# A nanobody at the surface of a SET domain

The starting design was a 123-residue nanobody (VHH), modelled with all three CDR loops against a SET domain-containing protein from Gammaproteobacteria. Every structure and binding effect described here was predicted by computer, and none was measured.

Target sequence: MANKVLVKESGIHGLGLFAKQKIRKGEVIGAIKPKRAKRNGPHVLWVSDTEGHKVEGPLRYINHSPAPNACYCDDLTVIALKDIQPGDEITHNYGTDWHQE

Starting nanobody: QVQLVETGGGLVQAGGSLRLSCVASGGPLIFYRMGWFRQAPGKERDFVAGISSLGTSTYYQDSVKGRFTISRDNAKNTVYLQMNSLKPEDTAVYYCKAINLFIPSSDDGGGVWGRGTLVTVSS

Folding the sequences together gives this model.
């Protein structure tokens, strides 16, 4: 992961996660270390009704896009949905209510 | 926002099979874990089956294990419920639900529901 991505200022919002090298469609961009959350909060990934995990490290900087190039998955990975070129920002579709939070 | 439409319900004799489909529009389903639920007359809506966002994990209510199979085809934006060995007790309106991974599940806050499809199993 560290050789594939970096965190820097985003044109979308705040800091963002960016590709350092080409990432191929279907490639695992990173894995989320299991860390059970006791309650909801920023960047908690819910794999079931009762099991949430805090997303820590660089992956927490993945910004929203309605036309994203990546996907958080409930197996605790982030995967590329399409080829991602060096310098591209890595994005996920959090849904319309996420920032409403 | 994603919108869900269930199809494939109908009248079937006990021992028969049906395949339900849940087709999504307004957004890709890959961003959601998915579930099938059912509501018999006069009862609360009950969990039937669930599937992870990539389809690598599946979950079933005990009463349907071995008879029902949930699957998904993210390229077709569709979730399926194959129902075999149907019993009159399976009679219900079946609902598809899309559950956002970053919002904890609740009655209204954690997901989007389809409008349902009626399954009637006669003896």
């Amino acid at each position: 992961m560290a050789n594939k991505v970096l965190v820097k200022e985003s044109g979308i919002h705040g800091l963002g996660l960016f590709a350092k090298q080409k990432i191929r469609k279907g490639e695992v961009i990173g894995a989320i270390k299991p860390k059970r959350a006791k309650r909801n909060g920023p960047h908690v990934l819910w794999v079931s009704d009762t099991e949430g995990h805090k997303v820590e490290g660089p992956l927490r900087y993945i910004n929203h896009s309605p036309a994203p190039n990546a996907c958080y998955c409930d197996d605790l990975t982030v995967i590329a949905l399409k080829d991602i070129q060096p310098g591209d920002e890595i994005t996920h579709n959090y849904g319309t209510d996420w920032h409403q939070e | 926002q994603v919108q869900l439409v269930e199809t494939g319900g109908g009248l079937v004799q006990a021992g028969g099979s049906l395949r339900l489909s849940c087709v999504a529009s307004g957004g890709p389903l890959i961003f959601y874990r998915m579930g099938w639920f059912r509501q018999a007359p006069g009862k609360e809506r009950d969990f039937v089956a669930g599937i992870s966002s990539l389809g690598t994990s599946t979950y079933y209510q005990d009463s349907v294990k071995g008879r029902f199979t949930i699957s998904r085809d993210n390229a077709k934006n569709t979730v399926y419920l194959q129902m075999n060995s149907l019993k009159p007790e399976d009679t219900a309106v079946y609902y598809c639900k899309a559950i956002n991974l970053f919002i904890p599940s609740s009655d209204d806050g954690g997901g989007v529901w389809g409008r349902g499809t009626l399954v009637t199993v006669s003896s």

Numbering runs sequentially along each chain, without an antibody scheme. Target residues are labelled as such, and all others belong to the nanobody.

In CDR1, I30 and F31 lay against target C71 and L81, while R33 formed a salt bridge with target D49. In CDR2, S53 hydrogen-bonded to target D74. CDR3 ran along the target strand V44–W46, with L101 and F102 supplying hydrophobic contacts. Each design was built on the best so far, called the baseline, and compared with it.

## The strand contacts and their neighbours

Assessment of S53Q with L101G suggested much poorer binding. S53 had hydrogen-bonded to target D74, and L101 had rested against target L45, C73 and D74 while pairing its backbone with target W46. The variant could not be placed reliably. Glycine removes the leucine's packing and loosens the backbone, though the longer glutamine may also have contributed.

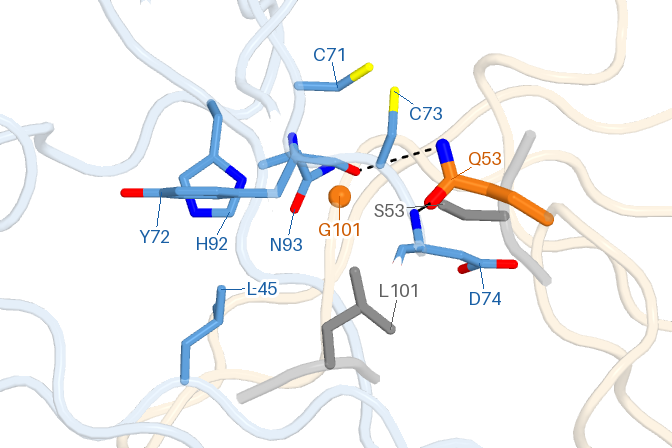
S53Q and L101G near target L45, C73 and D74, with old side chains in gray, new ones in orange and target residues in blue. Dashes in these pictures mark polar contacts in a single prediction; some don't hold up in repeat predictions, and the text doesn't count them.

The design combining F31R, L101P and S105L was classed as strongly affinity-reducing in the prediction, and no dependable complex emerged. Arginine put a charge where F31 had met target P68, C71 and L81. Proline lacks the backbone NH available to L101 for pairing with target W46, and leucine cannot replace the hydrogen bond from S105 to target D49. Any of these could have mattered.

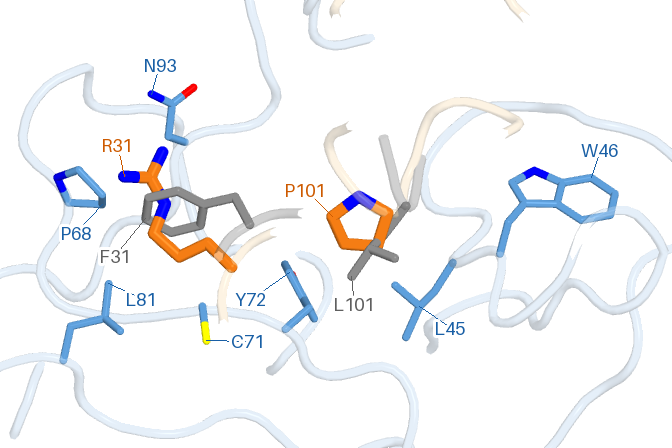
F31R and L101P with target L45, W46, P68, C71 and L81.

For binding, I103S presumably put the nanobody on par with the baseline. Isoleucine had only grazed target W46 and D97, and serine similarly brushed target N40 and W46, suggesting that hydrophobic bulk added little here. The starting design remained the baseline.

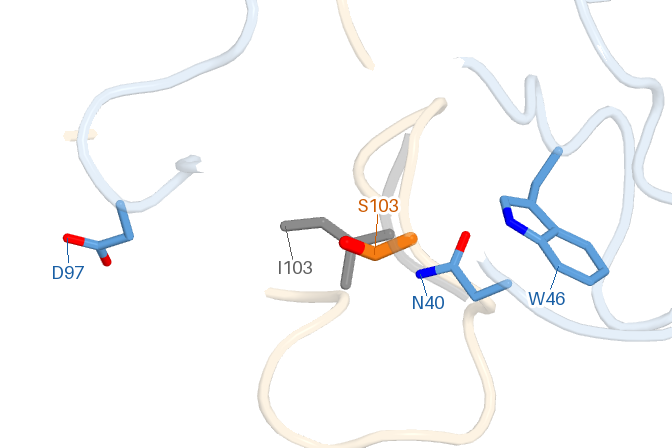
I103S beside target N40, W46 and D97.

N100D with S105T was predicted to reduce affinity relative to the baseline. N100 had hydrogen-bonded to the backbone of target Y94, a bond that aspartate did not keep, leaving it loosely beside target Y94–T96. T105 retained serine's bond to target D49, but S53 lost two bonds to target D74. These losses may explain the decline, and the pair was dropped.

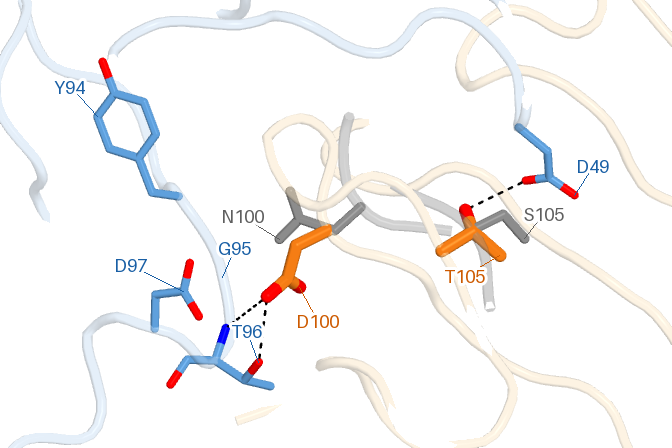
N100D and S105T with target D49 and Y94–D97.

## Target D74 and the Y94–D97 loop

Carrying L54M and S105T, the nanobody was expected to attach more firmly. Leucine had contacted target C73, whereas the flexible methionine also reached target D74. The backbones of M54, G55 and T56 all gained hydrogen bonds to that aspartate, while S53 lost two. T105 touched target D49 without a hydrogen bond. The rearranged CDR2 is a plausible cause, although neither substitution was tested alone. Both entered the baseline.

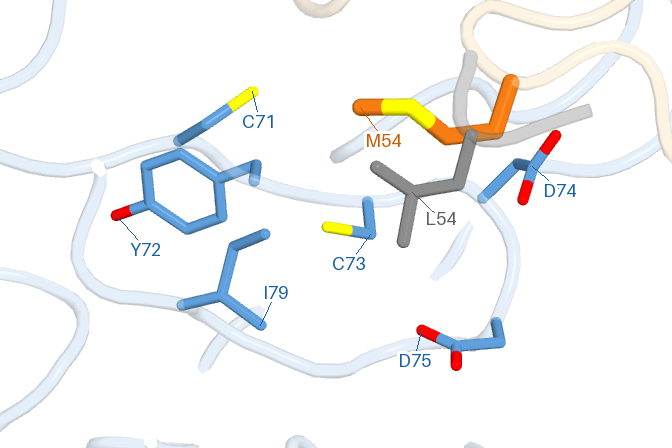
L54M beside target Y72, C73, D74 and D75.

R33L, Y59L and F102L together probably left the nanobody binding far less tightly. R33 had lain along target W46–S48, Y59 against target S48 and D49, and F102 among target H43, V44, L45, Y72 and Y94. With no credible placement, the effects could not be separated, but leucine offers neither arginine's reach nor a ring's broad face.

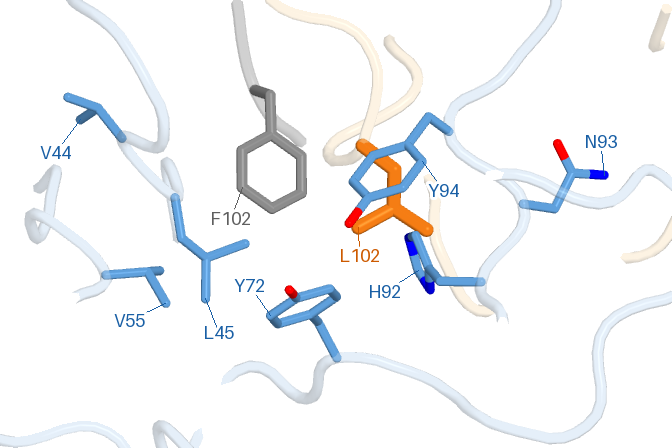
F102L, overlaid on the earlier design's pose, with target V44, L45, Y72 and Y94.

Evaluation of T56S, N100D and I103S suggested better binding. S56 kept threonine's bonds to target D74, and S103, replacing a barely engaged isoleucine, hydrogen-bonded to target D97. D100 exchanged asparagine's bond to target Y94 for bonds to the target T96 side chain and the backbone of target T96 and D97. A carboxylate is a good acceptor for backbone NH groups, which may have offset the nearby negative charge of target D97. Since N100D had also appeared in a poorer design, its value may depend on its neighbours. All three were carried forward.

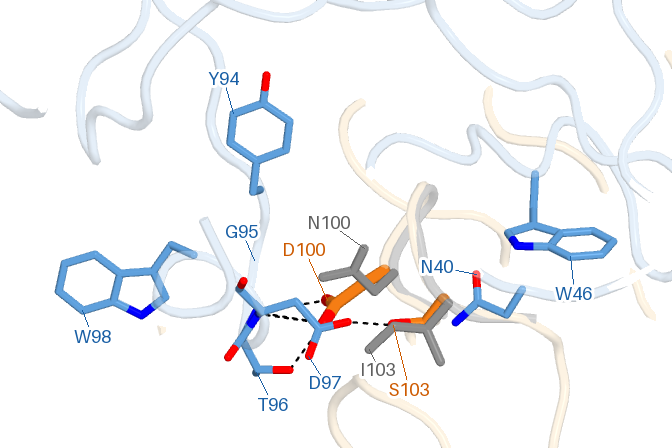
N100D and I103S with target W46 and Y94–D97.

S52D alone fell into the strongly affinity-reducing class by prediction. Serine had hydrogen-bonded to target D74, and the variant had no reliable docked position. Replacing that hydroxyl with a carboxylate probably set two negative charges against each other.

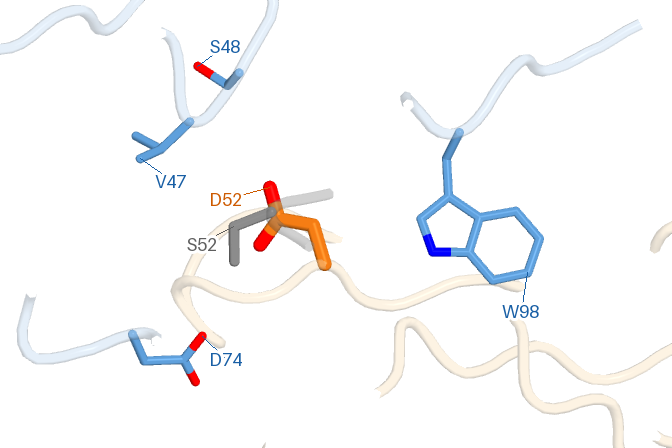
S52D near target V47, S48 and D74.

In terms of binding, S57T with G109T presumably made the nanobody superior to the baseline. Position 57 only skimmed target S48 before and target V47 and S48 afterwards, and position 109 had no lasting contact either way. The contacts did not explain the gain, but both substitutions joined the baseline.

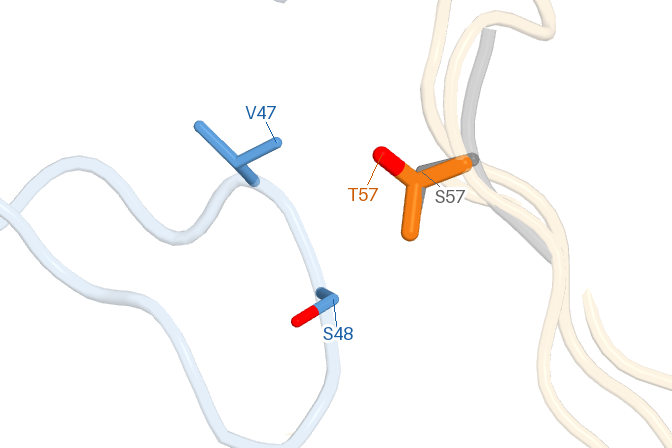
S57T beside target V47 and S48.

S53N, compared with that baseline, was predicted to enhance affinity. By this stage, serine made only slight contact with target Y72–D74. Asparagine hydrogen-bonded to the backbone of target Y72 and D74, probably because its amide reaches farther and can both donate and accept. This single substitution was kept.

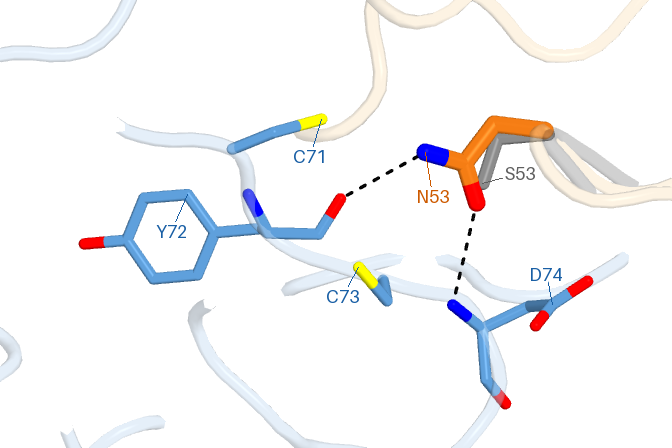
S53N with target C71, Y72, C73 and D74.

With S52I and G111S, the nanobody was expected to attach much less firmly, and its placement became uncertain. S52 had touched target V47 and bonded to target D74, while the G111 backbone had bonded to target T96. Isoleucine has no hydroxyl to offer the aspartate, and serine may have constrained the backbone at 111.

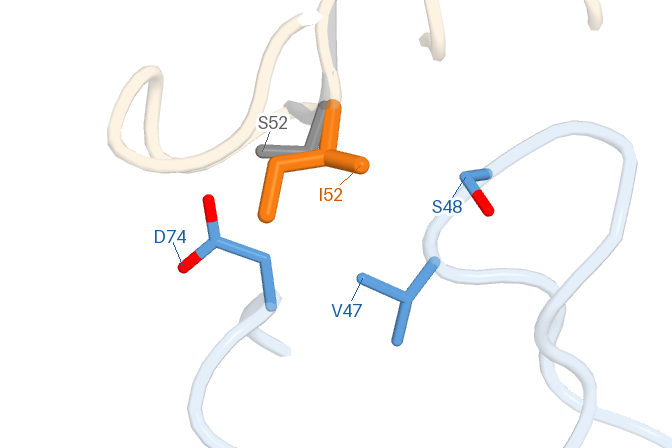
S52I, overlaid on the earlier design's pose, with target V47, S48 and D74.

S52T, S56R and G110Q probably left binding about as tight as before. T52 preserved the hydrogen bond to target D74, consistent with a need for a small hydroxyl side chain. R56 lost serine's side-chain bond to that residue but kept the backbone bond and lay against target D74 and D75. Position 110 remained at the fringe of target T96. The baseline stayed unchanged.

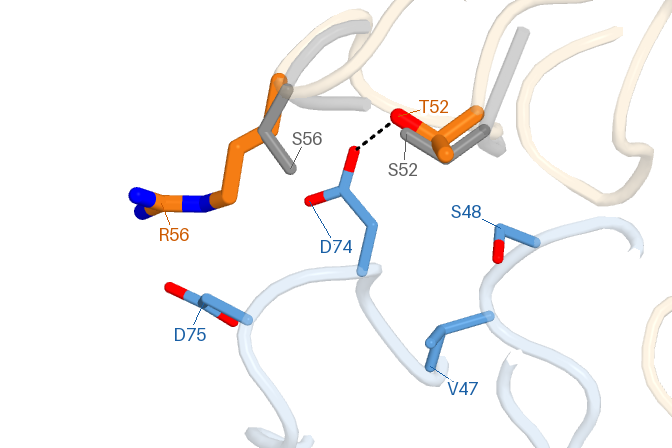
S52T and S56R with target V47, S48, D74 and D75.

## The aromatic contacts and the rim

Modelling L101F with F102T suggested far poorer binding, without a convincing complex. L101 had met target L45 and paired with target W46, while the F102 ring touched target H43–L45, V55, Y72 and Y94. Threonine probably left that space underfilled, and a ring at 101 may have crowded the strand.

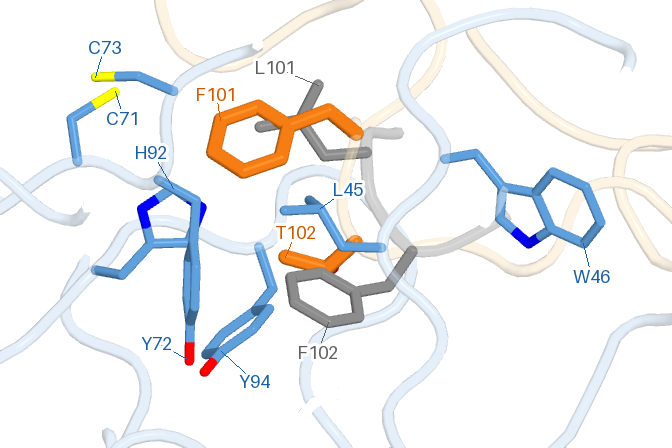
L101F and F102T, overlaid on the earlier design's pose, with target L45, W46, Y72 and Y94.

The predicted class for F31Y, R33Q and S52R was strongly affinity-reducing. No trustworthy arrangement showed the new contacts. Tyrosine added a hydroxyl to the ring lying against target C71 and L81, glutamine shortened the side chain running along target W46–S48, and arginine was much bulkier than the serine beside target D74. Its opposite charge did not rescue this combination.

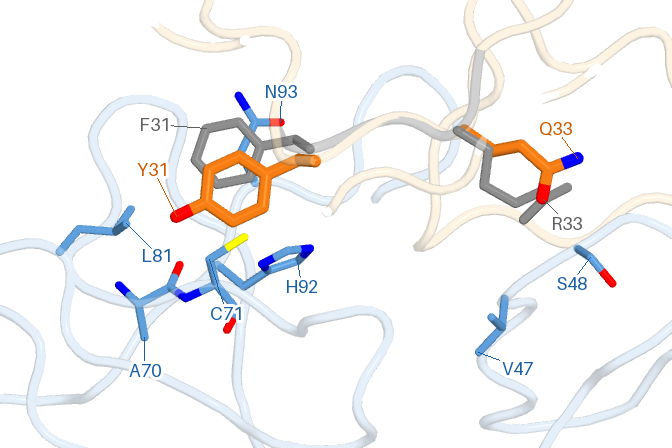
F31Y and R33Q, overlaid on the earlier design's pose, with target V47, S48, C71 and L81.

As a binder, the design with F31G and L101M was presumably inferior to the baseline. M101 retained leucine's contact with target L45 and its backbone pairing with target W46. Glycine, however, gave up the ring's packing against target P68, C71, L81, H92 and N93. That loss is the likelier cause, although a few contacts elsewhere also disappeared.

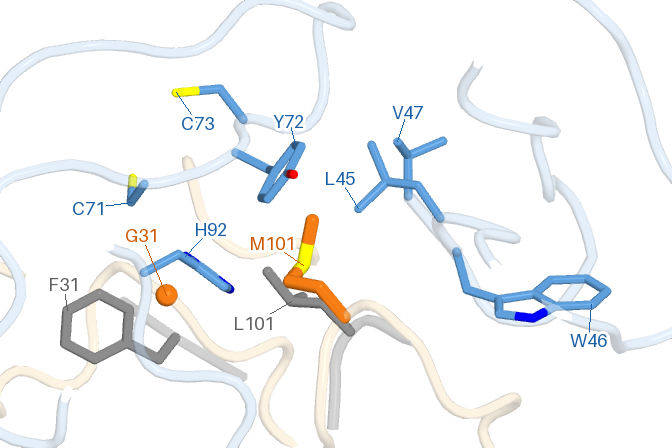
F31G and L101M with target L45, W46, C71 and H92.

Y59A was predicted to preserve the baseline's affinity. Tyrosine had rested on target S48 and D49, while alanine made no persistent contact. This packing apparently contributed little, and with no gain from removing it, Y59 stayed.

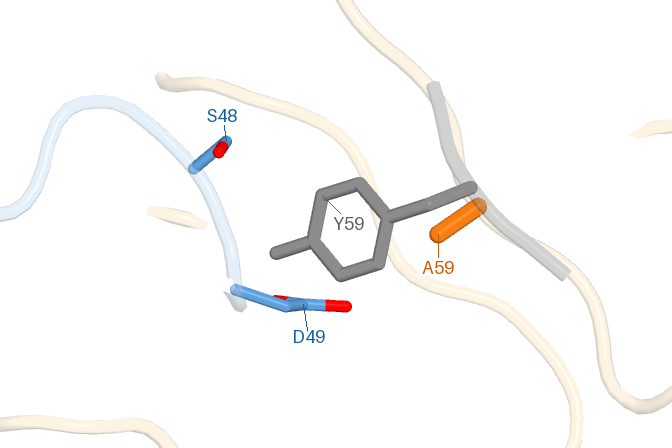
Y59A beside target S48 and D49.

Carrying N53G and T105S, the nanobody was expected to hold the target far less firmly. S105 still touched target D49, but glycine lost asparagine's bonds to the backbone of target Y72 and D74. D100 also lost some of its hold on target G95 and T96. Given the earlier predicted gain from S53N alone, removing the amide probably accounted for part of the decline.

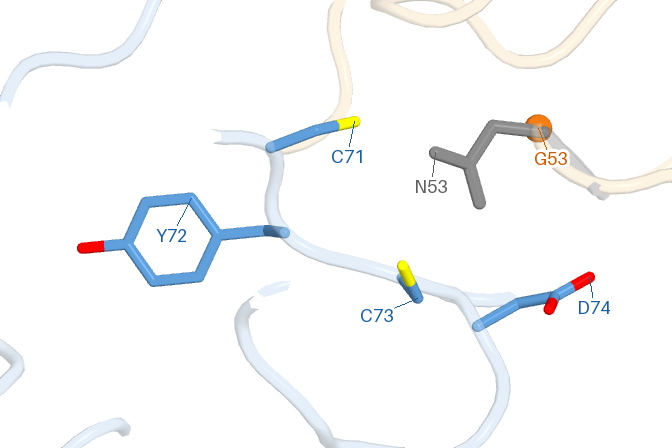
N53G with target C71, Y72, C73 and D74.

G55R with P104Y probably made binding much weaker, and no reliable pose was found. The G55 backbone had bonded to target D74, and P104 had sat against target N40 and W46. Large side chains may have disturbed loop shapes that relied on glycine's freedom or proline's rigidity.

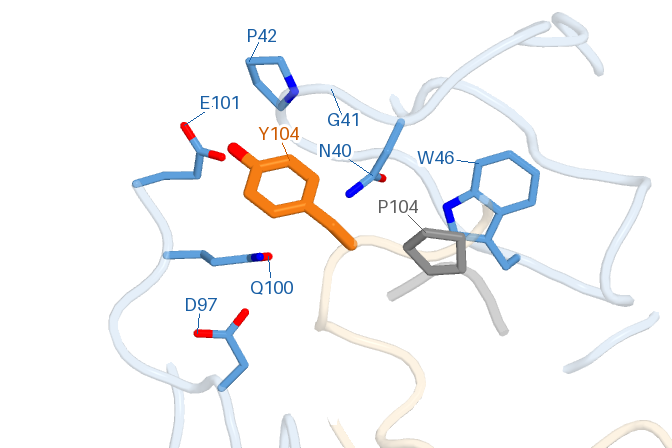
P104Y, overlaid on the earlier design's pose, with target N40, P42, W46 and D97.

Assessment of F102N with S103Y suggested much poorer binding, again without a dependable placement. Asparagine put a small polar group where F102 had met target V44, L45 and Y94. Tyrosine added bulk where S103 had only brushed target W46 and D97. Losing the ring at 102 is a plausible cause, though it was never tested alone.

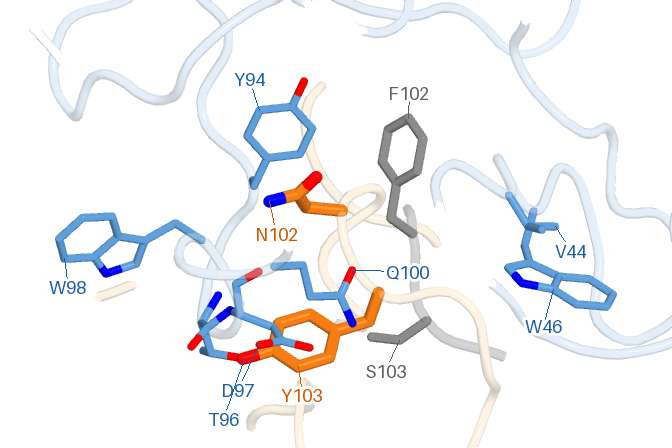
F102N and S103Y, overlaid on the earlier design's pose, with target V44, W46, Y94 and D97.

## The whole interface

The best design was the baseline established by S53N, which also carried L54M, T56S, S57T, N100D, I103S, S105T and G109T. It had a confidently modelled interface and was predicted to bind far better than the start.

Final nanobody: QVQLVETGGGLVQAGGSLRLSCVASGGPLIFYRMGWFRQAPGKERDFVAGISNMGSTTYYQDSVKGRFTISRDNAKNTVYLQMNSLKPEDTAVYYCKAIDLFSPTSDDTGGVWGRGTLVTVSS

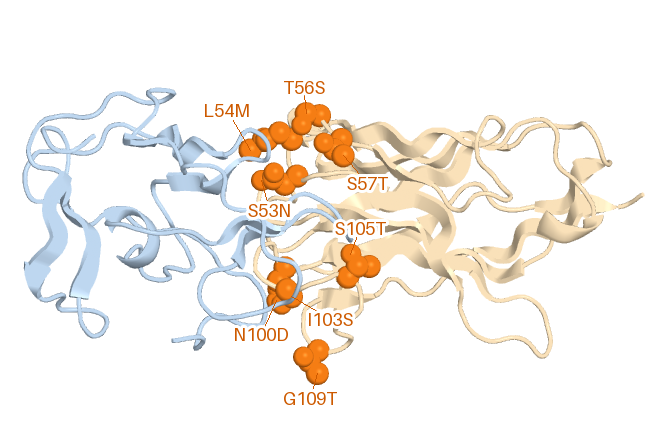
The final complex, with the target in pale blue, the nanobody in pale orange and side chains that differ from the start as orange spheres.

The predictions favored a CDR2 that surrounded target D74 with hydrogen bonds: a small hydroxyl side chain at 52, asparagine at 53, and the backbones of M54, G55 and S56. In CDR3, they favored an aliphatic residue at 101, with its backbone paired to target W46, and phenylalanine at 102 against target V44, L45, Y72 and Y94. Aspartate at 100 suited the target T96–D97 backbone when accompanied by S56 and S103. In CDR1, they favored keeping F31 against target C71 and L81, and R33 along target W46–S48, while Y59 in CDR2 appeared dispensable.

The clearest thing to avoid was a negative charge at 52. Designs that put large residues at 52, 55 or 104, replaced F31, R33 or F102, or placed glycine, proline or a ring at 101 were also disfavored in the predictions, although those changes always came in combination with others.